The target was a YlbF family regulator from Eubacteriales.

Target sequence: MDIIEKARELGKLLANSPEMQQYNTTEAAMKSDDKSATLMSEYKQLQIEMVKLTKGGAETQAIEETKEKLLAKQLEINSYSVTFDYLTAKANLEALMKKVNDILIYSITGESECSDDKCKSCGGGCRG

Starting binder sequence: SPTFMILYMEKQRAIRILQRLVREQQEKIAREGATAKAVKELDDLQFLLDLLKNGVANGDPDLV

The predicted pose of the binder on its target:
Amino acid sequence: MDIIEKARELGKLLANSPEMQQYNTTEAAMKSDDKSATLMSEYKQLQIEMVKLTKGGAETQAIEETKEKLLAKQLEINSYSVTFDYLTAKANLEALMKKVNDILIYSITGESECSDDKCKSCGGGCRG
Amino acid sequence: SPTFMILYMEKQRAIRILQRLVREQQEKIAREGATAKAVKELDDLQFLLDLLKNGVANGDPDLV
């Protein structure tokens, strides 16, 4: 029974992947950069504010103003290389993890992919 | 990094919760009617879901 050994091998491959290395590198750069820390903190606070306004039944204008601030902050974050590189590396690593997770779930459930040209029984689009 | 794995799992859980809330609001509108307030609440939930799901290069910090 090699299940533990295979899990260790998968973990080593993930830990040594270019995606993980770029995530770790860009995360360290972001955490040591004052402007990126400010931008990410401000964005997080706007997200928290949006959740609070939505749950509290705030007036439409207050919610829309917060949405506008969120979109403007997103542009600031995407325009700054330190935050952009971090978020890009994070997204690439998340995509890798999704692929790994999807393979594991497929293997565990025994659910076949819809290899037929059309597969309507899989919720109208077997490819998602 | 263990921190990445924890944050990834938390993000996936938050996505599932928001998807459920969106579905529940859609069902409520279908059952009780599409008032302006109910539709706006649905739009706000969808905005949060989209922000969380699509925030890769668009500034998607993890939810608290």
């Amino acid at each position: 029974m090699d299940i533990i050994e295979k899990a260790r091998e998968l973990g080593k491959l993930l830990a040594n992947s270019p995606e993980m290395q770029q995530y770790n590198t860009t995360e360290a750069a972001m955490k040591s950069d004052d402007k990126s820390a400010t931008l990410m903190s401000e964005y997080k606070q706007l997200q928290i504010e949006m959740v609070k306004l939505t749950k509290g039944g705030a007036e439409t204008q207050a919610i829309e103003e917060t949405k506008e601030k969120l979109l403007a902050k997103q542009l600031e974050i995407n325009s700054y290389s330190v935050t952009f590189d971090y978020l890009t590396a994070k997204a690439n690593l998340e995509a890798l993890m999704k692929k790994v997770n999807d393979i594991l779930i497929y293997s565990i459930t025994g659910e076949s992919e819809c290899s037929d040209d059309k597969c309507k029984s899989c919720g109208g689009g077997c490819r998602g | 990094s263990p921190t990445f794995m924890i944050l990834y799992m938390e993000k996936q859980r938050a996505i599932r919760i928001l998807q459920r809330l969106v579905r529940e609001q859609q069902e409520k509108i279908a059952r009780e009617g599409a008032t302006a307030k109910a539709v706006k609440e649905l739009d706000d939930l969808q905005f949060l879901l989209d922000l969380l799901k699509n925030g890769v290069a668009n500034g998607d910090p993890d939810l608290v």

All structures and binding effects described here were predicted by a model, and experiments might show something different.

## Trial 1: F4Y

F4Y added a hydroxyl to an aromatic ring in the binder's first helix. The starting design, which served as the first parent, could not be placed reliably on the target, so F4 had no assignable contacts. Predicted affinity decreased, and F4 was kept. The variant's placement was also uncertain, leaving no structural explanation.

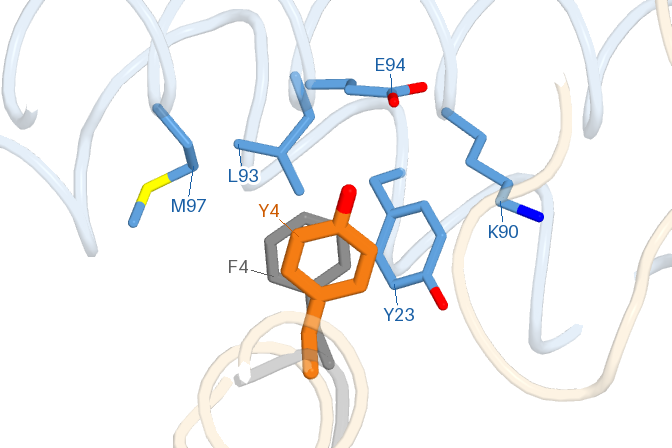
F4Y, with the old side chain in gray, the new one in orange, and target residues including Y23, L93, E94 and M97 in blue. Dashes in these pictures mark polar contacts in a single prediction; some don't hold up in repeat predictions, and the text doesn't count them.

## Trial 2: Y8V

One turn along helix 1, Y8V exchanged a large aromatic residue, whose partners were unknown, for a small branched one. The mutation decreased predicted affinity and was dropped. No dependable binding mode emerged. Valine offers less surface and suits helices less well, either of which might have contributed.

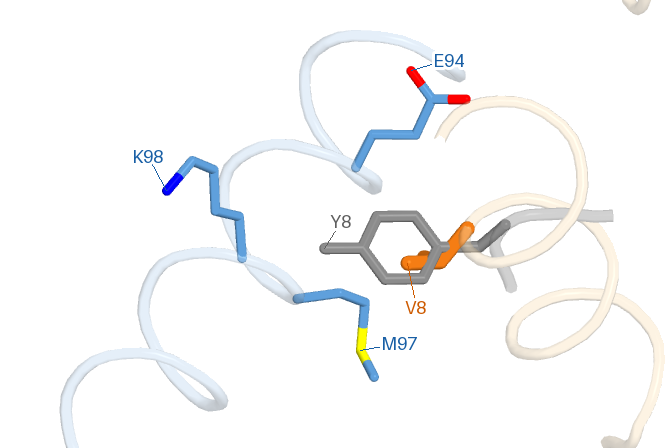
Y8V beside target E94, M97 and K98.

## Trial 3: K11I

K11I replaced a flexible, positively charged residue in helix 1 with a hydrophobic one. What the lysine touched was unresolved in this parent. Predicted affinity went down, so K11 stayed. With neither design docked convincingly, the loss could not be traced to an interaction.

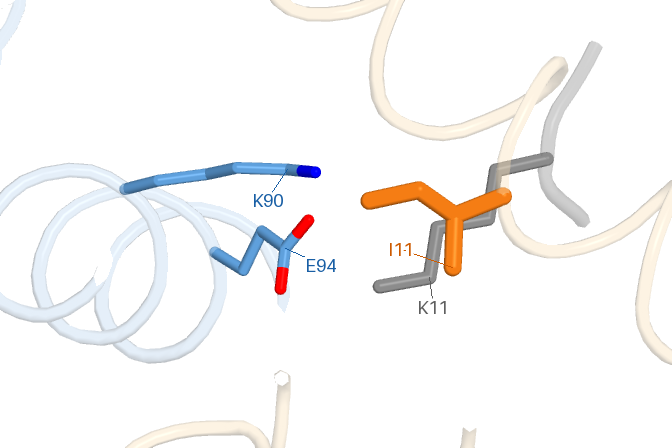
K11I with target K90 and E94.

## Trial 4: F47Q

In the binder's second helix, F47Q put a polar amide in place of a phenyl ring whose contacts were likewise undefined. The result was a decrease in predicted affinity, and the parent was retained. The complex remained uncertain, so lost hydrophobic surface was only a possible cause.

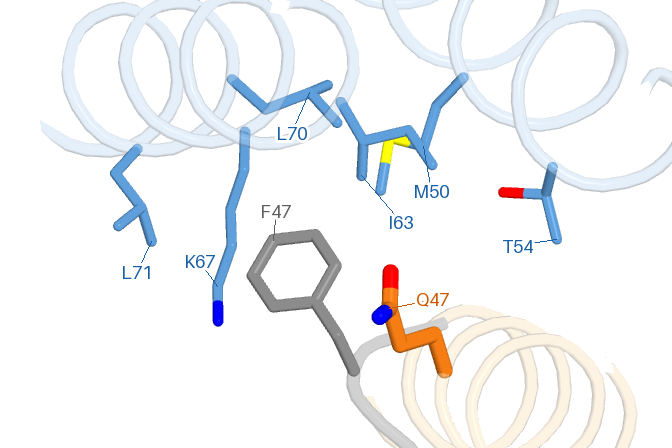
F47Q among target residues including M50, K67, L70 and L71.

## Trial 5: E41H

E41H swapped an acidic residue in helix 2, with no established target partner, for a mostly neutral ring. Predicted affinity increased greatly, and the variant became the parent.

The binder now had a well-defined position, with its H41 resting against target T54. Histidine may have fitted the small, partly nonpolar threonine better than a carboxylate, which is costly to remove from water. That contact alone hardly explained so large a change, and the removal of negative charge may also have mattered.

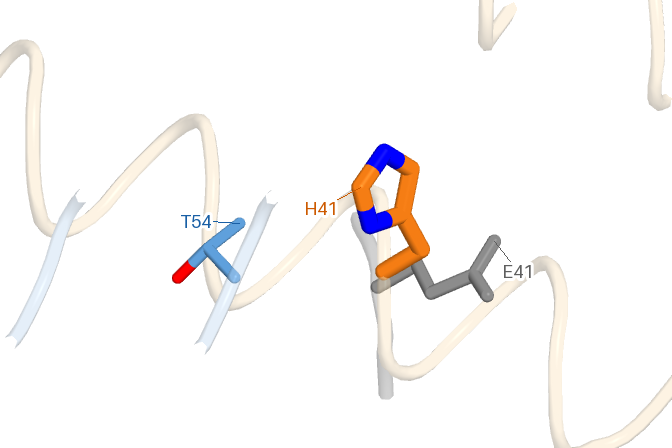
E41H next to target T54.

## Trial 6: Y8R/A57I

Y8R/A57I altered both helix 1 and the loop following helix 2. In the parent, binder Y8 lay against target E94 and M97, while the backbone of binder A57 hydrogen-bonded to target K90. A large decrease in predicted affinity followed, and neither mutation was kept.

The binder no longer settled into a trustworthy pose. Arginine may have been a poor substitute for a ring against methionine, or isoleucine may have crowded the loop, but the effects could not be separated.

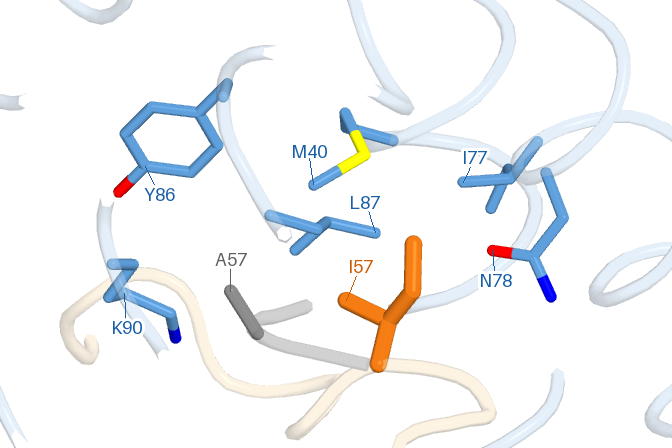
A57I, with the variant laid onto the parent's pose, near target residues including M40, I77, L87 and K90.

## Trial 7: S1P

S1P placed proline at the binder's N-terminus, where serine only grazed target M20, Y23, N24 and E27. Predicted affinity was essentially unchanged, and the parent stood. Proline made just a faint contact with target N24, suggesting that this position was too peripheral to matter much.

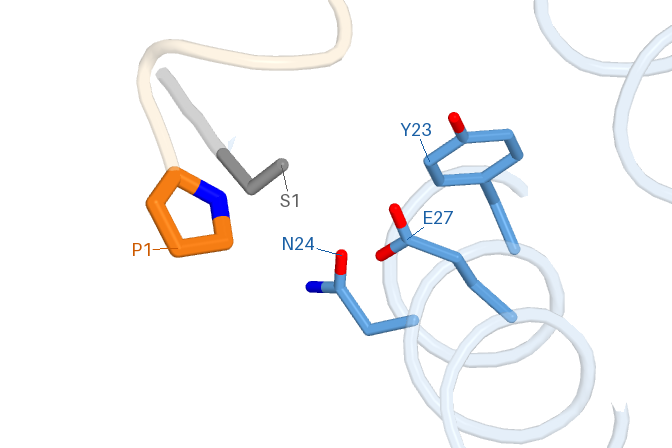
S1P near target Y23, N24 and E27.

## Trial 8: G59W

G59W introduced a bulky indole into the binder's C-terminal loop, where glycine scarcely reached target Q47. Predicted affinity stayed about level, so the mutation was not carried forward.

W59 packed against target Q47 and V51, and binder F47 gained contact with target M50. The cost of fitting a large residue into a glycine position may have cancelled the benefit of the added packing.

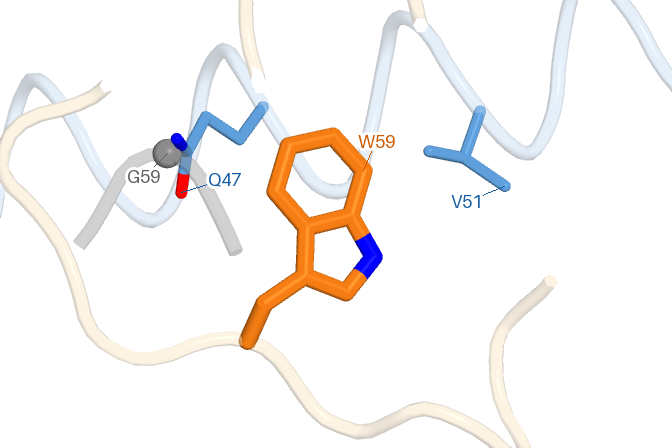
G59W with target Q47 and V51, the old binder laid onto the new pose.

## Trial 9: L51F

L51F enlarged a hydrophobic residue in helix 2 that leaned on target L70. Predicted affinity decreased, and leucine was retained.

The phenylalanine reached target Y43, Q47 and Q74 as well as L70, but binder V56 lost its contact with target Y43. The rigid ring may have competed with the binder's own loop for that surface, so that a broader footprint at one position came at a neighbor's expense.

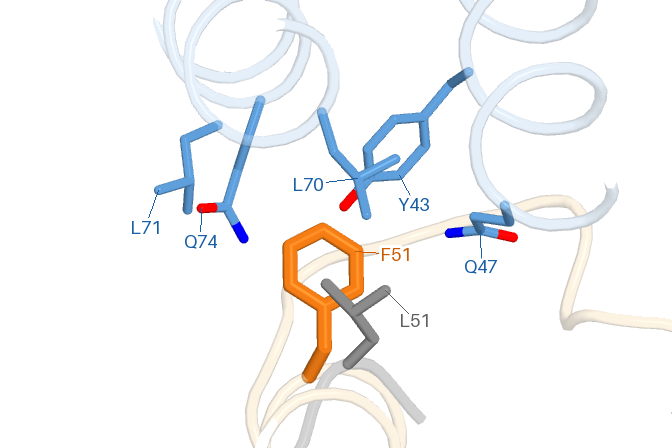
L51F among target Y43, Q47, L70, L71 and Q74.

## Trial 10: V56P/G59I

V56P/G59I changed two loop residues. Binder V56 sat against target Y43, Q74 and L87, and binder G59 brushed target Q47. Together the mutations increased predicted affinity, and both passed into the parent.

P56 kept the valine's partners and added target M40 and I77, while I59 lay against target Q47 and V51. Backbone hydrogen bonds also appeared from binder A57 to target Q47 and from binder L63 to target K55. Adding proline and removing glycine both restrict a backbone, which plausibly held the loop in a shape suited to this largely hydrophobic patch. Neither mutation was tested alone, so the credit belonged to the pair.

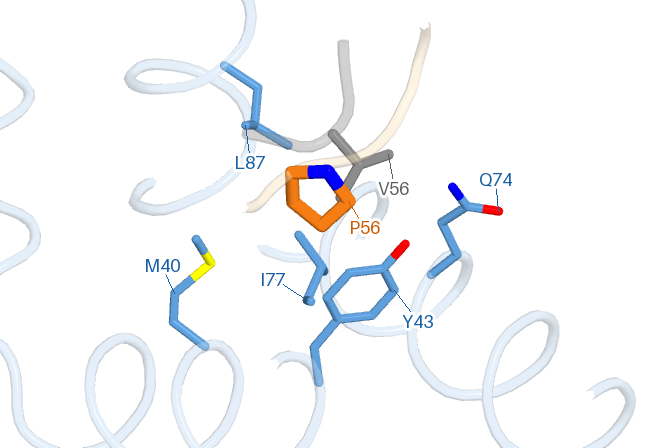
V56P with target M40, Y43, Q74, I77 and L87.

## Trial 11: Y8T/F47Y

Y8T/F47Y modified an aromatic residue in each helix. Binder Y8 had contacted target E94 and M97, and binder F47 had contacted target K67 and L71. Predicted affinity fell, and the pair was discarded.

T8 made no consistent contact, whereas Y47 packed against target M50, K67 and L70. Binder K11 drew away from target K90 and stopped packing on target E94, and binder K40 lost its packing with target E64. A looser helix 1 was a plausible cause, although the added hydroxyl at position 47 could also have carried a cost.

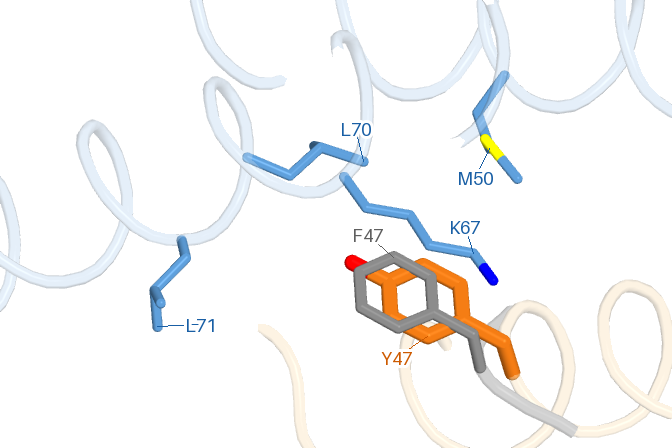
F47Y alongside target M50, K67, L70 and L71.

## Trial 12: V64L

V64L lengthened the side chain of the binder's C-terminal residue, whose backbone hydrogen-bonded to target K55. Predicted affinity increased, making this variant the parent.

In place of that bond, L64 packed against target V51, and the backbone of binder N58 gained a hydrogen bond to target K44. Leucine's longer reach probably gave the tail a hydrophobic anchor, which may have helped seat the preceding loop.

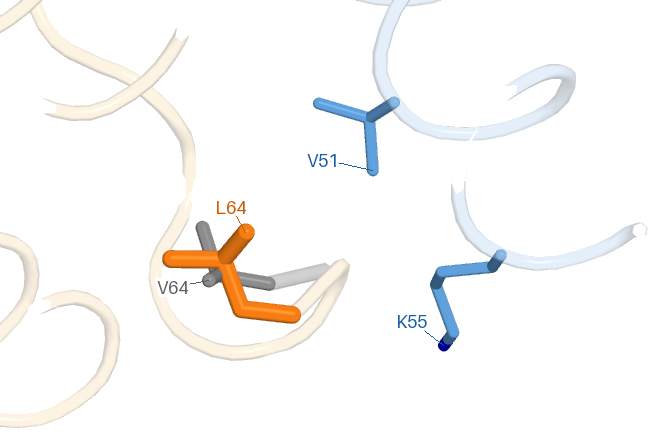
V64L beside target V51 and K55.

## Trial 13: D44L

D44L made a charged position in helix 2 hydrophobic. The aspartate had touched target I63 and formed a salt bridge with target K67, while lying close to the like charge of target E64. The substitution decreased predicted affinity and was set aside.

L44 packed against target M50, T54 and I63, and binder L45 reached target T54. However, the salt bridge disappeared, along with the contact of binder L51 with target L70 and the bond from binder N58 to target K44. Extra nonpolar contact apparently did not make up for depriving target K67 of a polar partner and disturbing the loop.

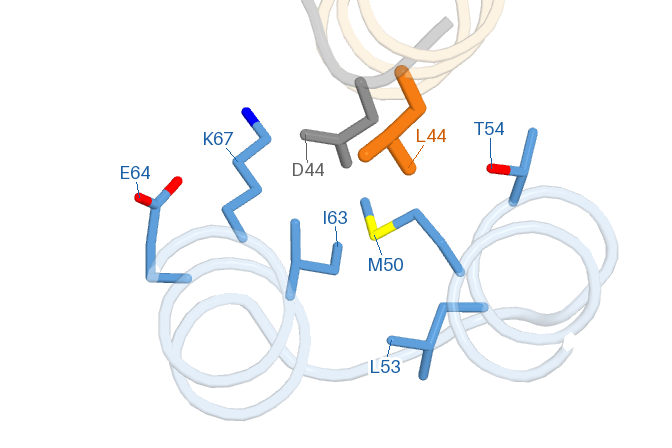
D44L among target residues including M50, T54, I63, E64 and K67.

## Trial 14: K40Q

K40Q neutralized a helix 2 lysine that lay against target T60 and E64, formed a salt bridge with the latter, and sat near the positive target K67. There was no appreciable change in predicted affinity, and K40 remained.

Q40 only skimmed target T60, while binder D44 gained contact with target M50. The lost attraction may have been balanced by relief of the repulsion between the lysines, leaving little net contribution from the charge.

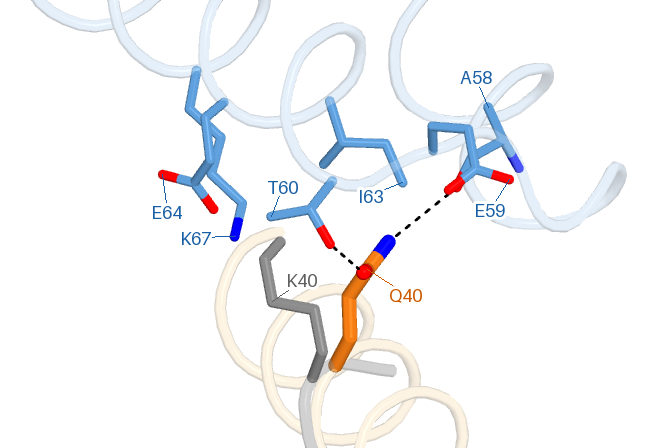
K40Q near target residues including T60, I63, E64 and K67.

## Trial 15: D44G/L51V

D44G/L51V shrank two side chains in helix 2. Binder D44 had packed on target I63 and paired with target K67 near E64, and binder L51 had rested on target L70. Predicted affinity decreased, leaving the parent in place.

G44 made only marginal contact with target T54 and I63, as did V51 with target Y43, Q47 and Q74. Binder K37, K40 and L45 picked up target G57, I63 and T54, respectively, but the bond from binder N58 to target K44 was lost. The missing salt bridge, thinner packing at the mutated sites or a less stable helix could each have been responsible.

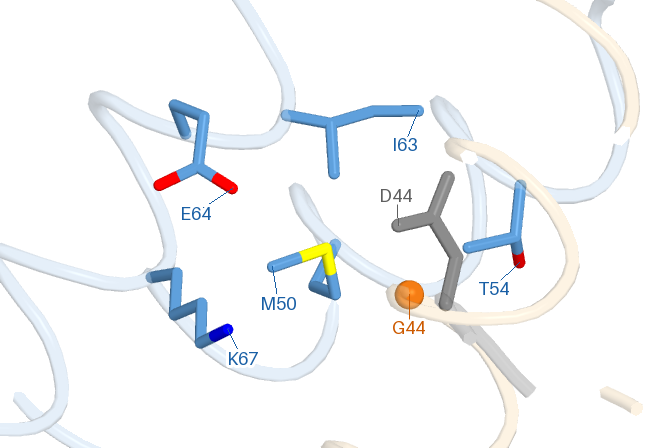
D44G with target M50, T54, I63, E64 and K67.

## Trial 16: I59H

I59H put a polar ring in the loop, where isoleucine packed against target Q47. Predicted affinity decreased sharply, and I59 was kept.

H59 hardly touched target Q47, and binder N58 again lost its backbone bond to target K44. The branched, nonpolar isoleucine probably helped hold this version of the loop against the target. Tryptophan had offered no advantage over glycine in an earlier parent, so shape and the surrounding loop seemed to matter more than bulk.

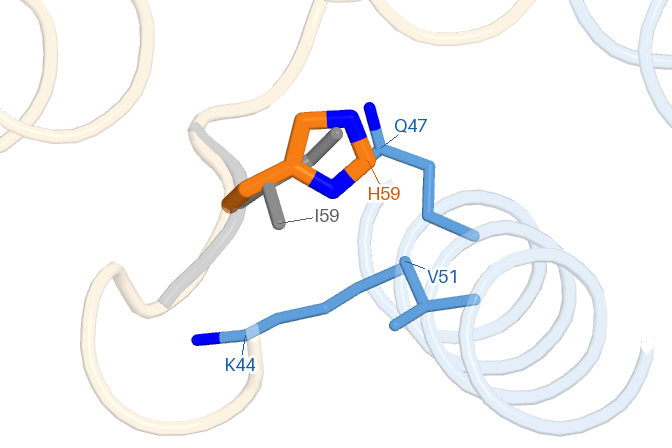
I59H beside target K44, Q47 and V51.

## Trial 17: L64Q

L64Q exchanged the terminal leucine, which lay on target V51, for a polar residue of similar size. The decrease in predicted affinity was large, and the mutation was rejected.

Q64 had only a glancing contact with target K55. Binder L63 shifted from target I48 to V51, and the bond between binder N58 and target K44 was lost. The tail appeared to rearrange without its hydrophobic anchor, consistent with leucine outperforming both the shorter valine and the polar glutamine.

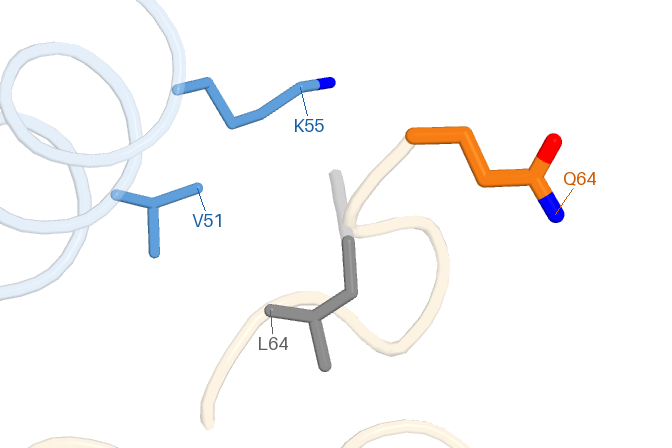
L64Q next to target V51 and K55.

## Trial 18: L52A

L52A trimmed a helix 2 leucine that had no persistent contact with the target. Predicted affinity increased, and the mutation was carried forward.

A52 did not engage the target either. Elsewhere, the backbone of binder N58 gained a hydrogen bond to target Q47, while binder L51 lost its packing on target L70. The benefit was presumably indirect, perhaps because a small, helix-favoring residue left the loop more room to settle, but the contacts did not establish a mechanism.

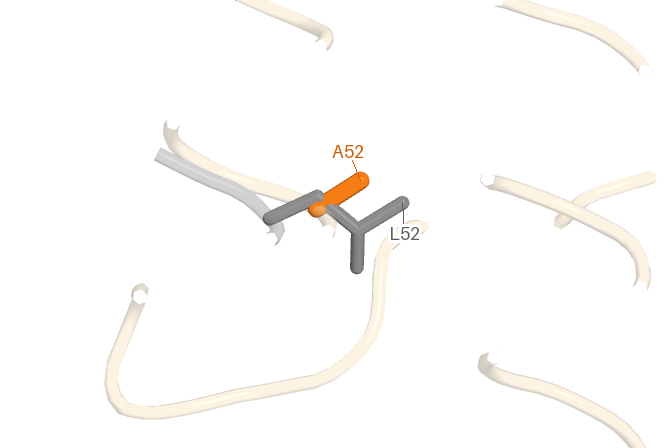
L52A, with no target residue close enough to be drawn.

## Trial 19: D44N

D44N removed the charge but preserved the shape of the helix 2 aspartate that touched target I63 and bridged to target K67, close to target E64. Predicted affinity held roughly steady, and the parent was retained.

N44 packed against target M50 and I63 and hydrogen-bonded to target K67. That bond, together with the loss of repulsion from target E64, apparently compensated for the salt bridge. Set beside the leucine and glycine variants, this suggested that a polar partner for target K67 mattered more than a formal charge.

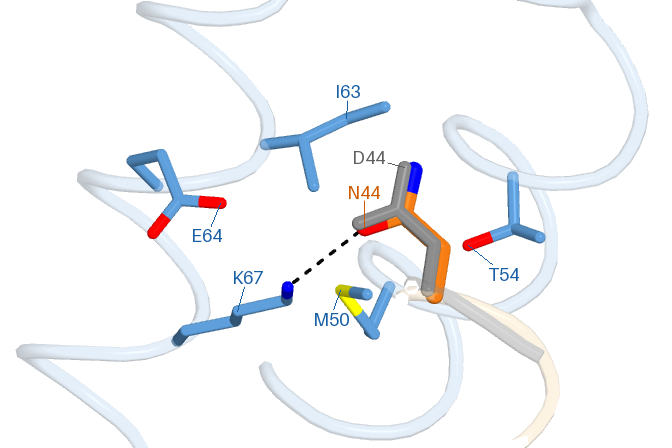
D44N among target M50, T54, I63, E64 and K67.

## The best design and what the predictions favored

The best design was the variant from trial 18, carrying E41H/L52A/V56P/G59I/V64L. Its predicted affinity was far higher than that of the start, and its interface was modelled with confidence.

Final binder sequence: SPTFMILYMEKQRAIRILQRLVREQQEKIAREGATAKAVKHLDDLQFLLDLAKNGPANIDPDLL

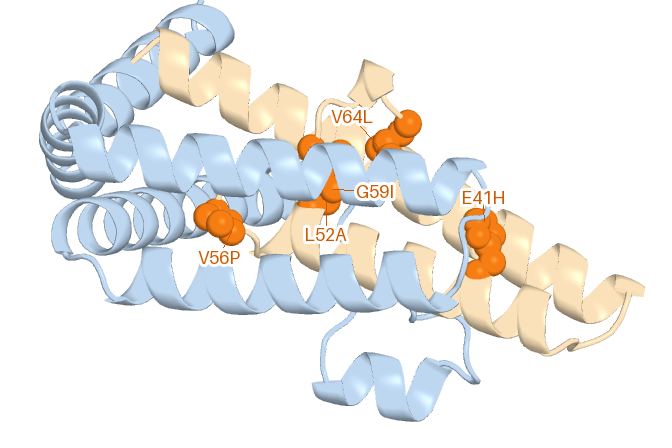
The whole final complex, with the target in pale blue, the binder in pale orange and side chains that differ from the start as orange spheres.

On binder helix 1, the predictions favored aromatic F4 and Y8 against target E94 and M97, with binder M5 also on M97 and binder K11 forming a salt bridge to E94. On helix 2, they favored histidine over glutamate at position 41, facing target T54, and a short polar residue, aspartate or asparagine, at position 44 for target K67. Binder F47 supplied hydrophobic packing against target K67, L70 and L71, as did binder L48 against target M50, V51 and T54. Alanine was preferred to leucine at position 52, outside the interface.

In the binder's loop and tail, the preferred side chains were nonpolar: P56 in the patch around target M40, Y43 and I77, I59 on target Q47, and L64 on target V51. These accompanied backbone hydrogen bonds to target K44, Q47 and K55.

The mutations tried at binder positions 1 and 40 made little difference, and added contact alone was no guarantee of improvement. The predictions argued against removing the aromatic rings at positions 8 and 47, placing leucine at 44 or phenylalanine at 51, and especially against polar replacements for I59 and L64.